Mutations in an antibody Fv modelled against a PemK/MazF family toxin

A phenylalanine on a β-strand, met by several side chains of the antibody's third heavy-chain loop, marked the site on this bacterial type II toxin-antitoxin system PemK/MazF family toxin. All structures and outcomes here were model predictions, untested by experiment.

Target: MKRPSDIIIDDFTDINLRTVVHVPIIVVCKNTSDYPGKYTARLWDIHKKPTRFVLVKEKIEEIRRCIPPHMARFEPESIDDPVIVETWI

Starting Fv: VH: QVQLLESGGKLVKPGGSLRLSCAASGFTLSRSNMIWIRQAPGKGLEWISYIGNYEDRTIYADSLMGRFTISRDNAKNSLYLQMNSLRTEDTAVYYCARHSLRLDSSGHFIIHLDHWGQGTLVTVSS VL: DIVMTQSPLSLPVTPGEPASISCRSSQSFVHSNGYALLEWYLQKPGQSPQLLIYLTSDLFSGVPDRFSGSGSGTDFTLKISRVEAEDAGVYYCMQGTEYPFTFGGGTKVEIK

Computed backbone of the complex, before any changes:
């Protein structure tokens, strides 16, 4: 039996994120070990609690089209995990 | 060293126009989320506009009623605020600020206005 | 727009005494008892505002631990356990949850 893991979703704009987490953050990564060669966008709560909700796409532009339009993009800092491409809040 | 320096504040008559500048150094302004905030003499802080690093998304406080435009010049690493149809209630010190998000070594998210300029005074008076 | 209402507007304090500043929002921007993007700033005379507290209760680096923040829903509080002379200035709350970000009207802390 596979260990339950991610819930792959199609679009974050279809979800009221505040019903899932207190303060939603979307962390975009590239080429993680679970999704090699892909871009992922994972929903986090600002309290350092990643959720199982993840968006998986081939191109960063496909990820960005699925981000709620009110959220702002932030570039990673030099001390961030190197797989992190951008963060939305 | 991250630095922000506002300039262009001066005395302007009501109905006039003025462009403020914010020169950035120590970081690439076009990759950052930038904010204009003002403070009328003896009054509190008012957020007035925002420009994001994705598709140059802009947002304005409703109180501006479409009279101000935020923009930037990547070649000069500078942020601008074009102010039109100025009114006496627009008299204020205008600050630019950088909105940043950092994930620290413990994985804690830190989001705040991490750098502010010194401000530039705009006076709108007859 | 979310309106942030601070009280008191002026707070004279004797050095060494506690101080408490209230900030109330016109609508709730959290879905439970938890943190919000609610920040506290201090503006000393002639200076730009400086961050004290973020996420309602988290102390910014270098800020003395005599400062603390709390609150949820619509009601938020900044406390100073023992006011010192350098704490004089105007304190602002700010909500950063929803554009436009909005500040409270300010609380002027004066040392008696």
């Amino acid at each position: 039996m596979k260990r339950p893991s991610d819930i792959i979703i199609d679009d974050f704009t279809d979800i009221n994120l505040r019903t899932v987490v207190h303060v939603p953050i979307i962390v975009v990564c590239k080429n993680t070990s679970d999704y090699p060669g892909k871009y992922t966008a994972r929903l986090w709560d600002i309290h350092k609690k990643p959720t199982r909700f993840v968006l998986v796409k081939e191109k960063i532009e496909e990820i960005r089209r699925c981000i709620p339009p009110h959220m702002a993009r932030f570039e990673p800092e030099s001390i961030d995990d190197p797989v992190i491409v951008e963060t939305w809040i | 060293q991250v630095q922000l320096l506002e300039s262009g504040g001066k005395l302007v008559k009501p109905g006039g126009s003025l462009r403020l500048s914010c020169a950035a150094s120590g970081f690439t302004l076009s990759r950052s989320n930038m904010i204009w905030i003002r403070q009328a003499p003896g009054k509190g802080l008012e957020w007035i506009s925002y420009i994001g690093n994705y598709e140059d998304r802009t947002i304005y406080a409703d109180s501006l009623m479409g009279r101000f435009t935020i923009s930037r010049d990547n070649a000069k690493n500078s942020l601008y605020l074009q102010m039109n149809s100025l009114r006496t209630e627009d008299t204020a010190v205008y600050y630019c600020a950088r909105h940043s998000l950092r994930l620290d070594s413990s994985g804690h998210f830190i989001i705040h206005l991490d750098h502010w300029g010194q401000g530039t005074l705009v006076t709108v008076s007859s | 727009d979310i309106v942030m209402t601070q009280s008191p507007l002026s707070l004279p304090v004797t050095p060494g005494e506690p101080a408490s500043i209230s900030c109330r929002s016109s609508q709730s921007f959290v879905h439970s008892n938890g943190y919000a993007l609610l920040e506290w700033y201090l503006q000393k005379p002639g200076q730009s505002p400086q961050l004290l507290i973020y996420l309602t209760s988290d102390l910014f680096s270098g800020v003395p631990d005599r400062f603390s923040g709390s609150g949820s829903g619509t009601d938020f509080t900044l406390k100073i356990s023992r006011v010192e002379a350098e704490d004089a200035g105007v304190y602002y709350c700010m909500q950063g949850t929803e554009y436009p970000f909005t500040f409270g009207g300010g609380t002027k802390v004066e040392i008696k």

Residues were numbered sequentially along each chain, rather than by an antibody scheme. Heavy and light denote the binder's chains.

Round 1. The predicted effect of heavy p.Asn33Leu + heavy p.Arg57Met + heavy p.Gly107Glu on binding, judged against the starting design, was a large reduction. No reliable pose emerged. Heavy Asn33 had hydrogen-bonded to the backbone of target Arg73, and heavy Arg57 to that of target Pro69, His70 and Met71. Neither replacement side chain could donate such bonds, a possible cause.

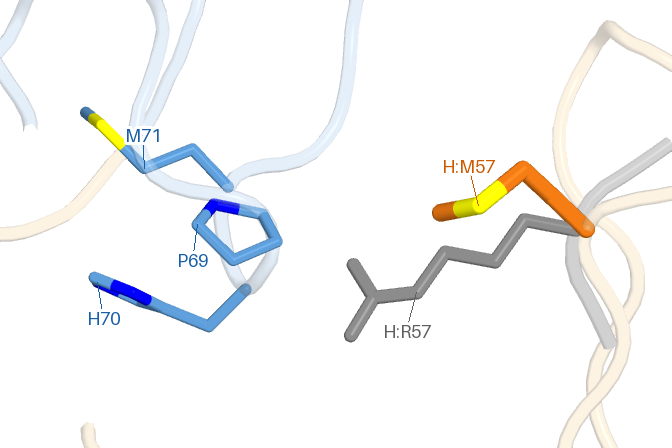
Heavy p.Arg57Met laid onto the earlier pose near target Pro69, His70 and Met71, with the old side chain gray, the new one orange and target residues blue. Only one of the repeated predictions is pictured each time, with dashes for its possible hydrogen bonds; the text counts only contacts that most of the models share.

Round 2. Following heavy p.Tyr54Ile + light p.Tyr35Asp, predicted binding was greatly reduced. Heavy Tyr54 had rested against target Arg64, Arg73 and Trp88; isoleucine lost Arg64. Light Asp35 still met target His47. Removing two broad aromatic surfaces may have been the cost.

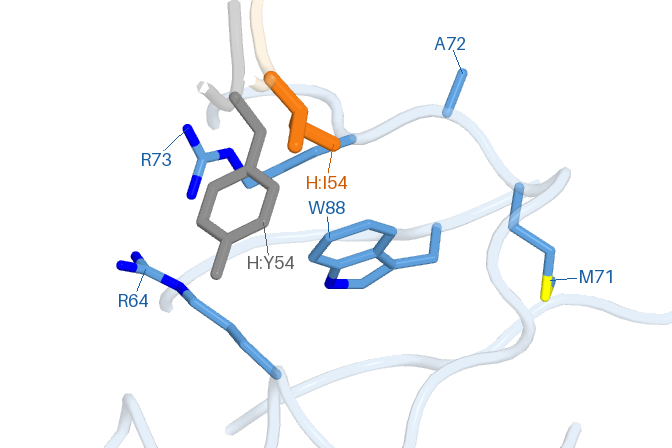
Heavy p.Tyr54Ile with target Arg64, Arg73 and Trp88.

Round 3. The heavy p.Arg31Ser + heavy p.Ser106Tyr + heavy p.Gly107Thr variant was predicted to be essentially inconsequential. Heavy Ser31 hydrogen-bonded to target Glu75, where arginine had only packed. The backbone bond from heavy 106 to target Lys48 disappeared, but heavy Leu103 and Ser105 formed their own, perhaps compensating.

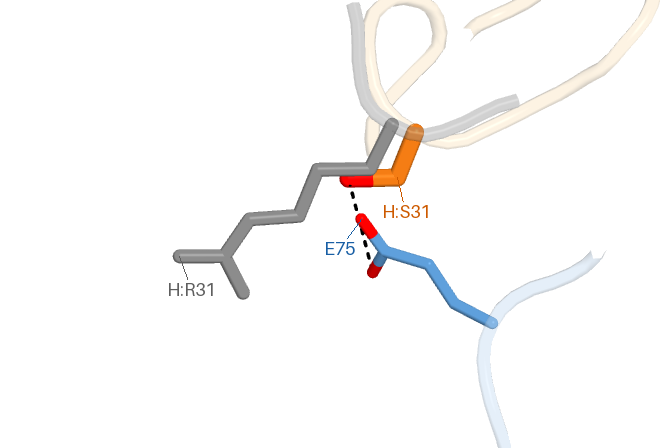
Heavy p.Arg31Ser with target Glu75.

Round 4. The binder with heavy p.Ser100Leu + light p.Leu55Glu was a much weaker predicted hit than the running best. Light Leu55 had lain against target Ile46, whereas glutamate, ill suited to that nonpolar partner, made no lasting contact. Heavy Leu100 only grazed the target, and heavy Ile111 lost target Phe74.

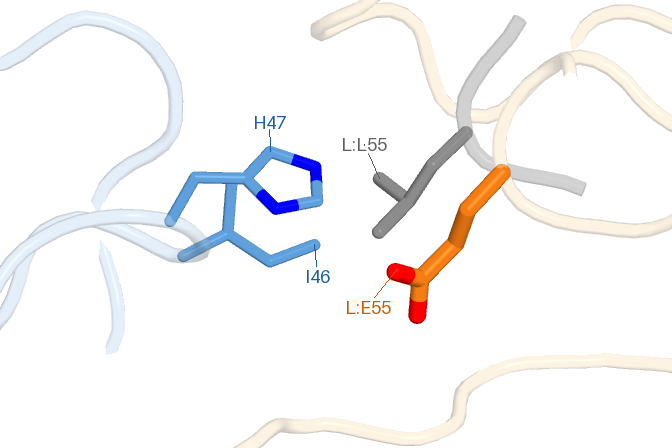
Light p.Leu55Glu with target Ile46 and His47.

Round 5. Heavy p.Arg31Tyr + heavy p.Leu103Tyr probably impaired binding, according to the model. Heavy Tyr31 kept the contact with target Glu75, and the previously peripheral heavy 103 gained a hydrogen bond to target Thr87. However, heavy Asn53 lost its bond to the target Arg73 side chain, which may have mattered more.

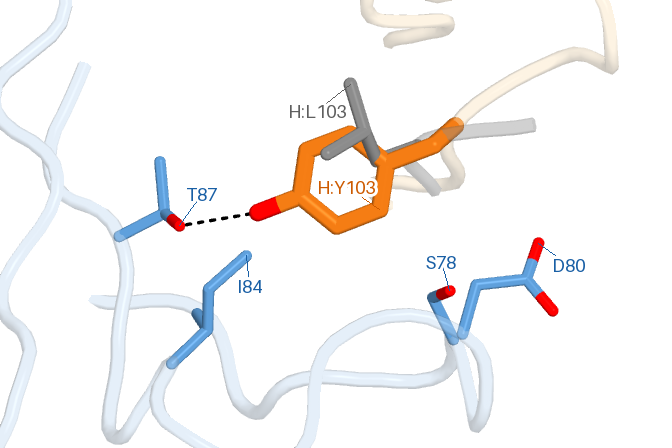
Heavy p.Leu103Tyr with target Asp80, Ile84 and Thr87.

Round 6. With heavy p.Arg57Leu + light p.Tyr35Phe + light p.Tyr99Leu engineered in, the Fv was predicted to be a largely unchanged partner. Heavy 57 traded its bonds to the target backbone for packing against target Ala72. Light Phe35 added a backbone bond to target His47, while light 99 lost a marginal contact. The bonds from heavy Arg57 thus appeared replaceable.

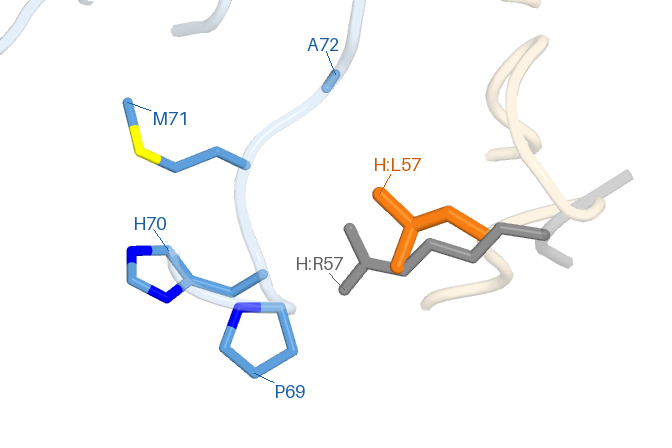
Heavy p.Arg57Leu with target Pro69, His70, Met71 and Ala72.

Round 7. The predicted effect of heavy p.Ser105Lys + light p.Leu37Trp + light p.Leu55Ile, judged against the running best, was a reduction in binding. Light 37 shifted from target Val23 to Ile46 and Ile89, light Ile55 retained target Ile46, and heavy 105 stayed unengaged. The contacts offered no clear explanation.

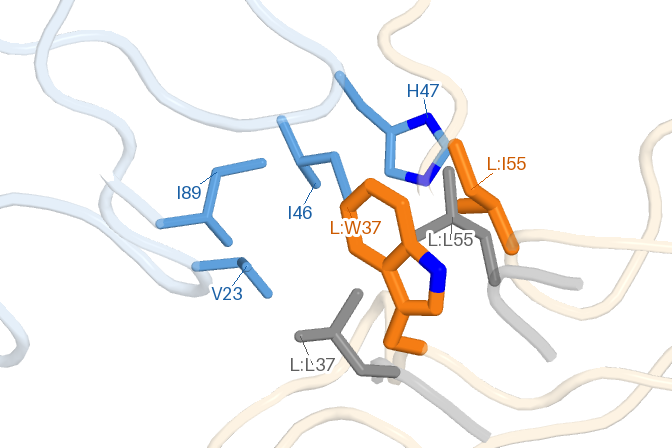
Light p.Leu37Trp + light p.Leu55Ile with target Val23, Ile46 and Ile89.

Round 8. Following heavy p.Asn53Asp + heavy p.His99Gln + heavy p.Leu103Arg, predicted binding was about unaltered. Heavy Asp53 replaced hydrogen bonds to target Arg73 with a salt bridge, but sat near the like-charged target Glu75, possibly cancelling the benefit. Heavy Gln99 kept target Phe74, and heavy Arg103 merely brushed target Trp44 and Glu77.

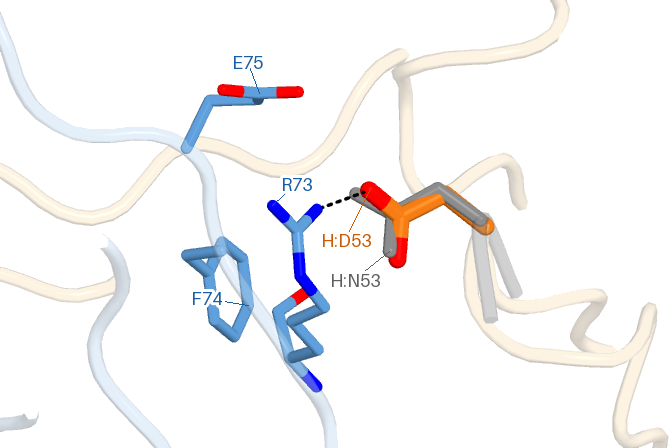
Heavy p.Asn53Asp with target Arg73, Phe74 and Glu75.

Round 9. For the heavy p.His99Tyr + heavy p.Ser105Ala + heavy p.Ser106Arg variant, the computed verdict was detrimental. Heavy Tyr99 still met target Phe74, and heavy 105 remained free. Heavy 106 lost its backbone bond to target Lys48, this time without replacement, and heavy Leu101 lost target Ile89; either could have contributed.

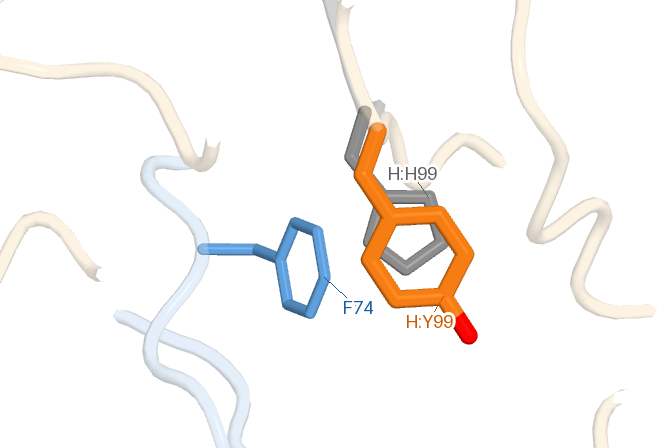
Heavy p.His99Tyr with target Phe74.

Round 10. The binder with heavy p.Tyr54Phe + heavy p.Arg57Tyr + light p.Leu37Met was a stronger predicted hit and became the running best. Heavy Phe54 preserved the ring's contacts without a hydroxyl. Heavy Tyr57 kept a bond to the target His70 backbone while covering target His70, Met71 and Ala72. Flexible light Met37 retained target Val23 and added Ile46 and Ile89. Broader packing plausibly helped, although no mutation was isolated.

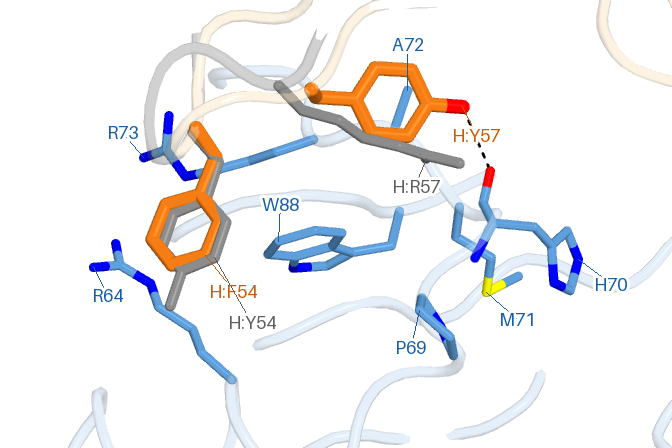
Heavy p.Arg57Tyr + heavy p.Tyr54Phe with target Arg64, His70, Met71, Ala72, Arg73 and Trp88.

Round 11. Heavy p.Tyr50Asp + heavy p.Ser106Glu + light p.Tyr99Ile probably impaired binding severely, as the model found no dependable pose. Light Tyr99 had by now settled against target Ala72, and heavy Tyr50 had skirted target Ala72 and Phe74. Removing both rings and placing a charge beside this nonpolar patch may have been unfavorable.

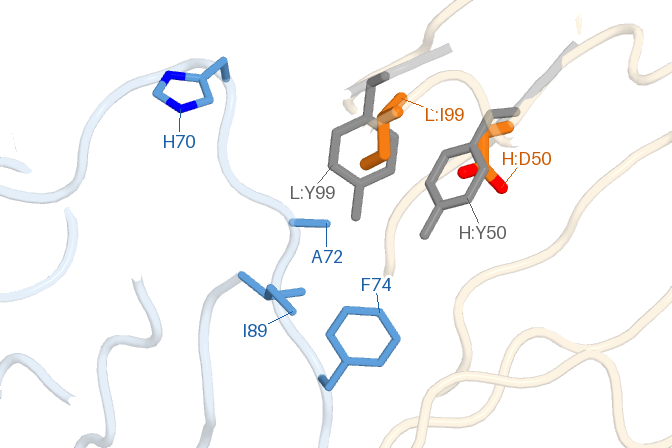
Light p.Tyr99Ile + heavy p.Tyr50Asp with target Ala72 and Phe74.

Round 12. With heavy p.Asn33Leu + heavy p.Tyr50Lys + heavy p.Phe109Tyr, the Fv was predicted to be a far looser partner, and its placement was uncertain. Heavy Phe109 had nestled among target Ile25, Val27, Trp44 and Ile46, where a hydroxyl might fit poorly. Losing the bond from heavy Asn33, or putting a charge at heavy 50, were equally plausible causes.

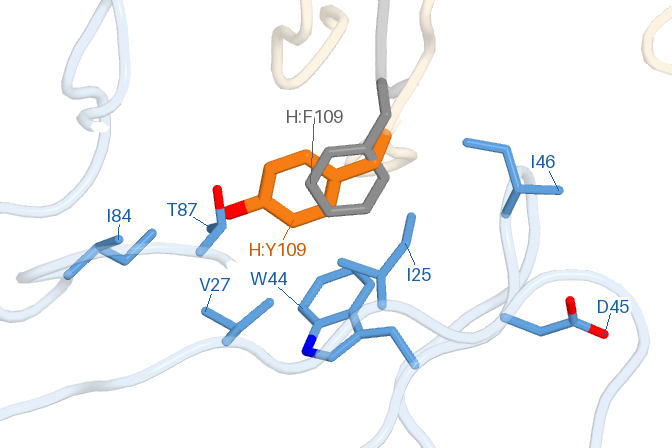
Heavy p.Phe109Tyr with target Ile25, Val27, Trp44 and Ile46.

Round 13. The predicted effect of light p.Val30Glu + light p.Ser32Leu on binding, judged against the running best, was roughly neutral. Light Val30 had contacted target His22 and light Ser32 had grazed it. Neither replacement engaged the target, suggesting that these contacts contributed little.

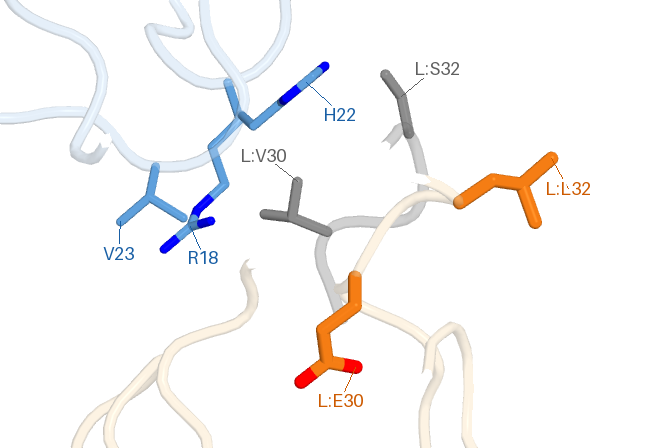
Light p.Ser32Leu + light p.Val30Glu with target Arg18, His22 and Val23.

Round 14. Following heavy p.Phe54Leu + light p.Ser32Gly, predicted binding was reduced. Like isoleucine earlier, heavy Leu54 kept target Arg73 and Trp88 but missed Arg64, and heavy Asn53 also lost its packing against Arg73. Light 32 stayed marginal, so the missing ring was the likelier cause.

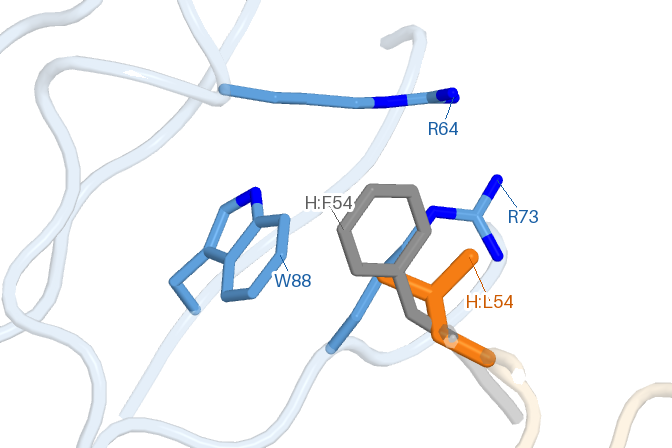
Heavy p.Phe54Leu with target Arg64, Arg73 and Trp88.

Round 15. The heavy p.His99Arg + heavy p.Leu103Arg variant was predicted to be beneficial, and both mutations were carried forward. Heavy Arg99 kept target Phe74, and the previously unengaged heavy 103 now lay against target Trp44, although heavy Leu101 lost target Ile89. Arginine can pair well with aromatic rings, but heavy Arg103 had brought no net gain among the mutations of round 8, so context probably mattered.

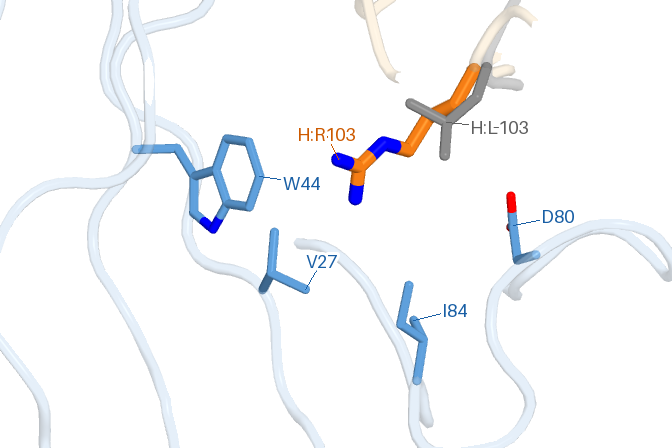
Heavy p.Leu103Arg with target Val27, Trp44, Asp80 and Ile84.

Round 16. The binder with heavy p.Ser100Thr + heavy p.Ile111Val + light p.Val30Gly was a stronger predicted hit and replaced the running best. Heavy Thr100 stayed marginal, and the shorter heavy Val111 gave up target Phe74 but kept Ile89, which heavy Leu101 regained. Target Arg18 lost a bond to the light Thr97 backbone but gained one to the light Phe29 backbone and a salt bridge with light Glu98. Glycine may have let its loop adjust, making the benefit indirect.

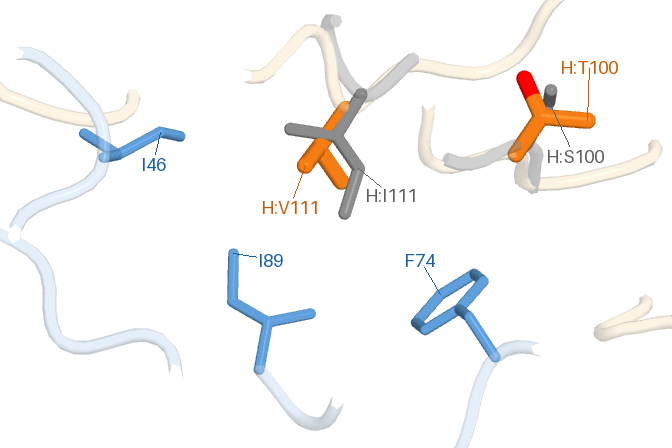
Heavy p.Ile111Val + heavy p.Ser100Thr with target Ile46, Phe74 and Ile89.

Round 17. Heavy p.Asn53Ala + heavy p.Arg102Asn + heavy p.Arg103Tyr probably impaired binding greatly, by the model's estimate. Heavy Ala53 could not sustain the hydrogen bonds to target Arg73, heavy Asn102 hardly reached target Glu77, and heavy Tyr103 left target Trp44. Heavy Phe54 also lost target Arg64 and Trp88, suggesting a wider disturbance.

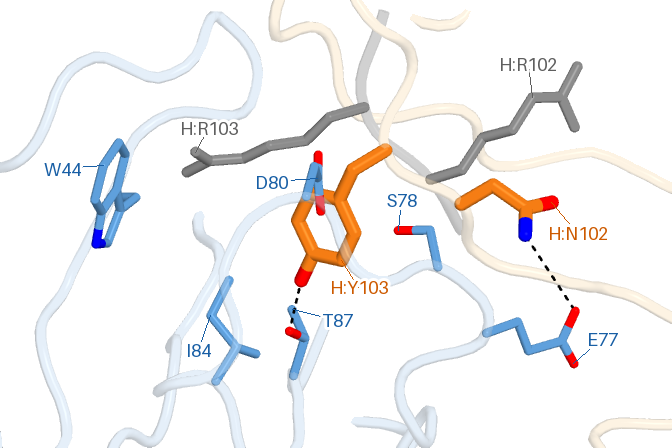
Heavy p.Arg103Tyr + heavy p.Arg102Asn with target Trp44, Glu77, Asp80, Ile84 and Thr87.

Round 18. With heavy p.Asn33His + heavy p.Tyr57Lys + light p.Thr97Gln, the Fv was predicted to be a much looser partner. Heavy His33 kept the bond to the target Arg73 backbone, and light Gln97 stayed peripheral. Heavy Lys57 bonded to the target backbone but no longer covered target His70 and Met71, while heavy Asn53 lost its bond to the Arg73 side chain. These losses may have outweighed a new salt bridge from heavy Asp56 to target Arg73.

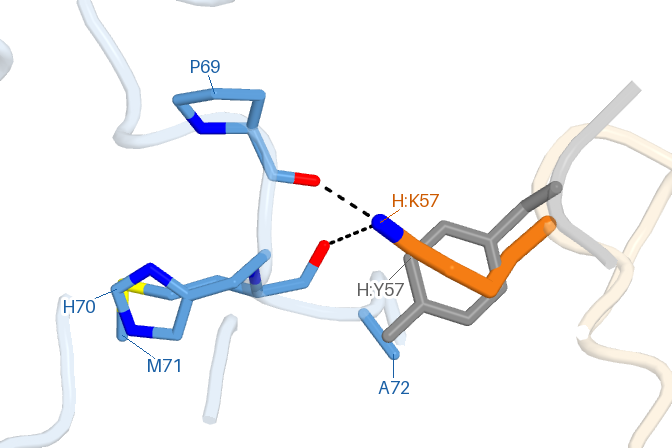
Heavy p.Tyr57Lys with target Pro69, His70, Met71 and Ala72.

The best design overall came from round 16 and combined the mutations of rounds 10, 15 and 16. It was predicted to bind far better than the starting Fv, with a confidently modelled interface.

Final Fv: VH: QVQLLESGGKLVKPGGSLRLSCAASGFTLSRSNMIWIRQAPGKGLEWISYIGNFEDYTIYADSLMGRFTISRDNAKNSLYLQMNSLRTEDTAVYYCARRTLRRDSSGHFIVHLDHWGQGTLVTVSS VL: DIVMTQSPLSLPVTPGEPASISCRSSQSFGHSNGYAMLEWYLQKPGQSPQLLIYLTSDLFSGVPDRFSGSGSGTDFTLKISRVEAEDAGVYYCMQGTEYPFTFGGGTKVEIK

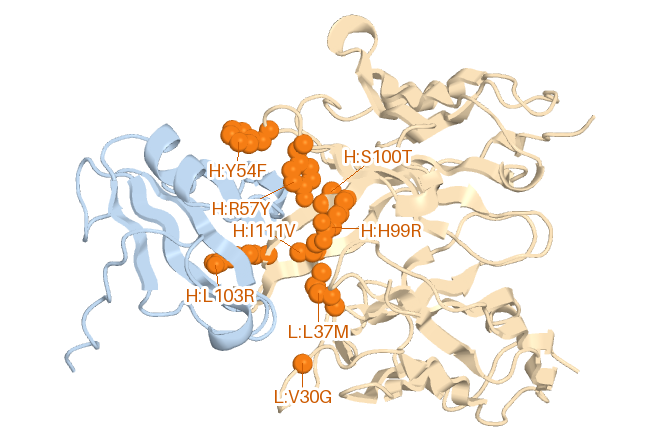
The final complex, with the target pale blue, the binder pale orange and side chains differing from the start as orange spheres.

Because mutations were always combined, the preferences at single positions remained inferences. Around target Arg73, the predictions favored asparagine at heavy 33 and a hydrogen-bonding side chain at heavy 53. They also favored aromatic rings at heavy 54, spanning target Arg64, Arg73 and Trp88, and at heavy 57, covering target His70 to Ala72.

On the nonpolar surface, the favored design kept heavy Phe109 among target Ile25, Val27, Trp44 and Ile46, heavy Leu101 and Val111 against target Ile89, light Leu55 against target Ile46, and light Met37 across target Val23 and Ile89. Arginines at heavy 99 and 103 met target Phe74 and Trp44, while light Glu98 paired with target Arg18.

The predictions disfavored variants with aliphatic residues at heavy 54, charges at heavy 50 or light 55, tyrosine at heavy 103, replacement of heavy Asn33, or loss of the polar contact between heavy 53 and target Arg73.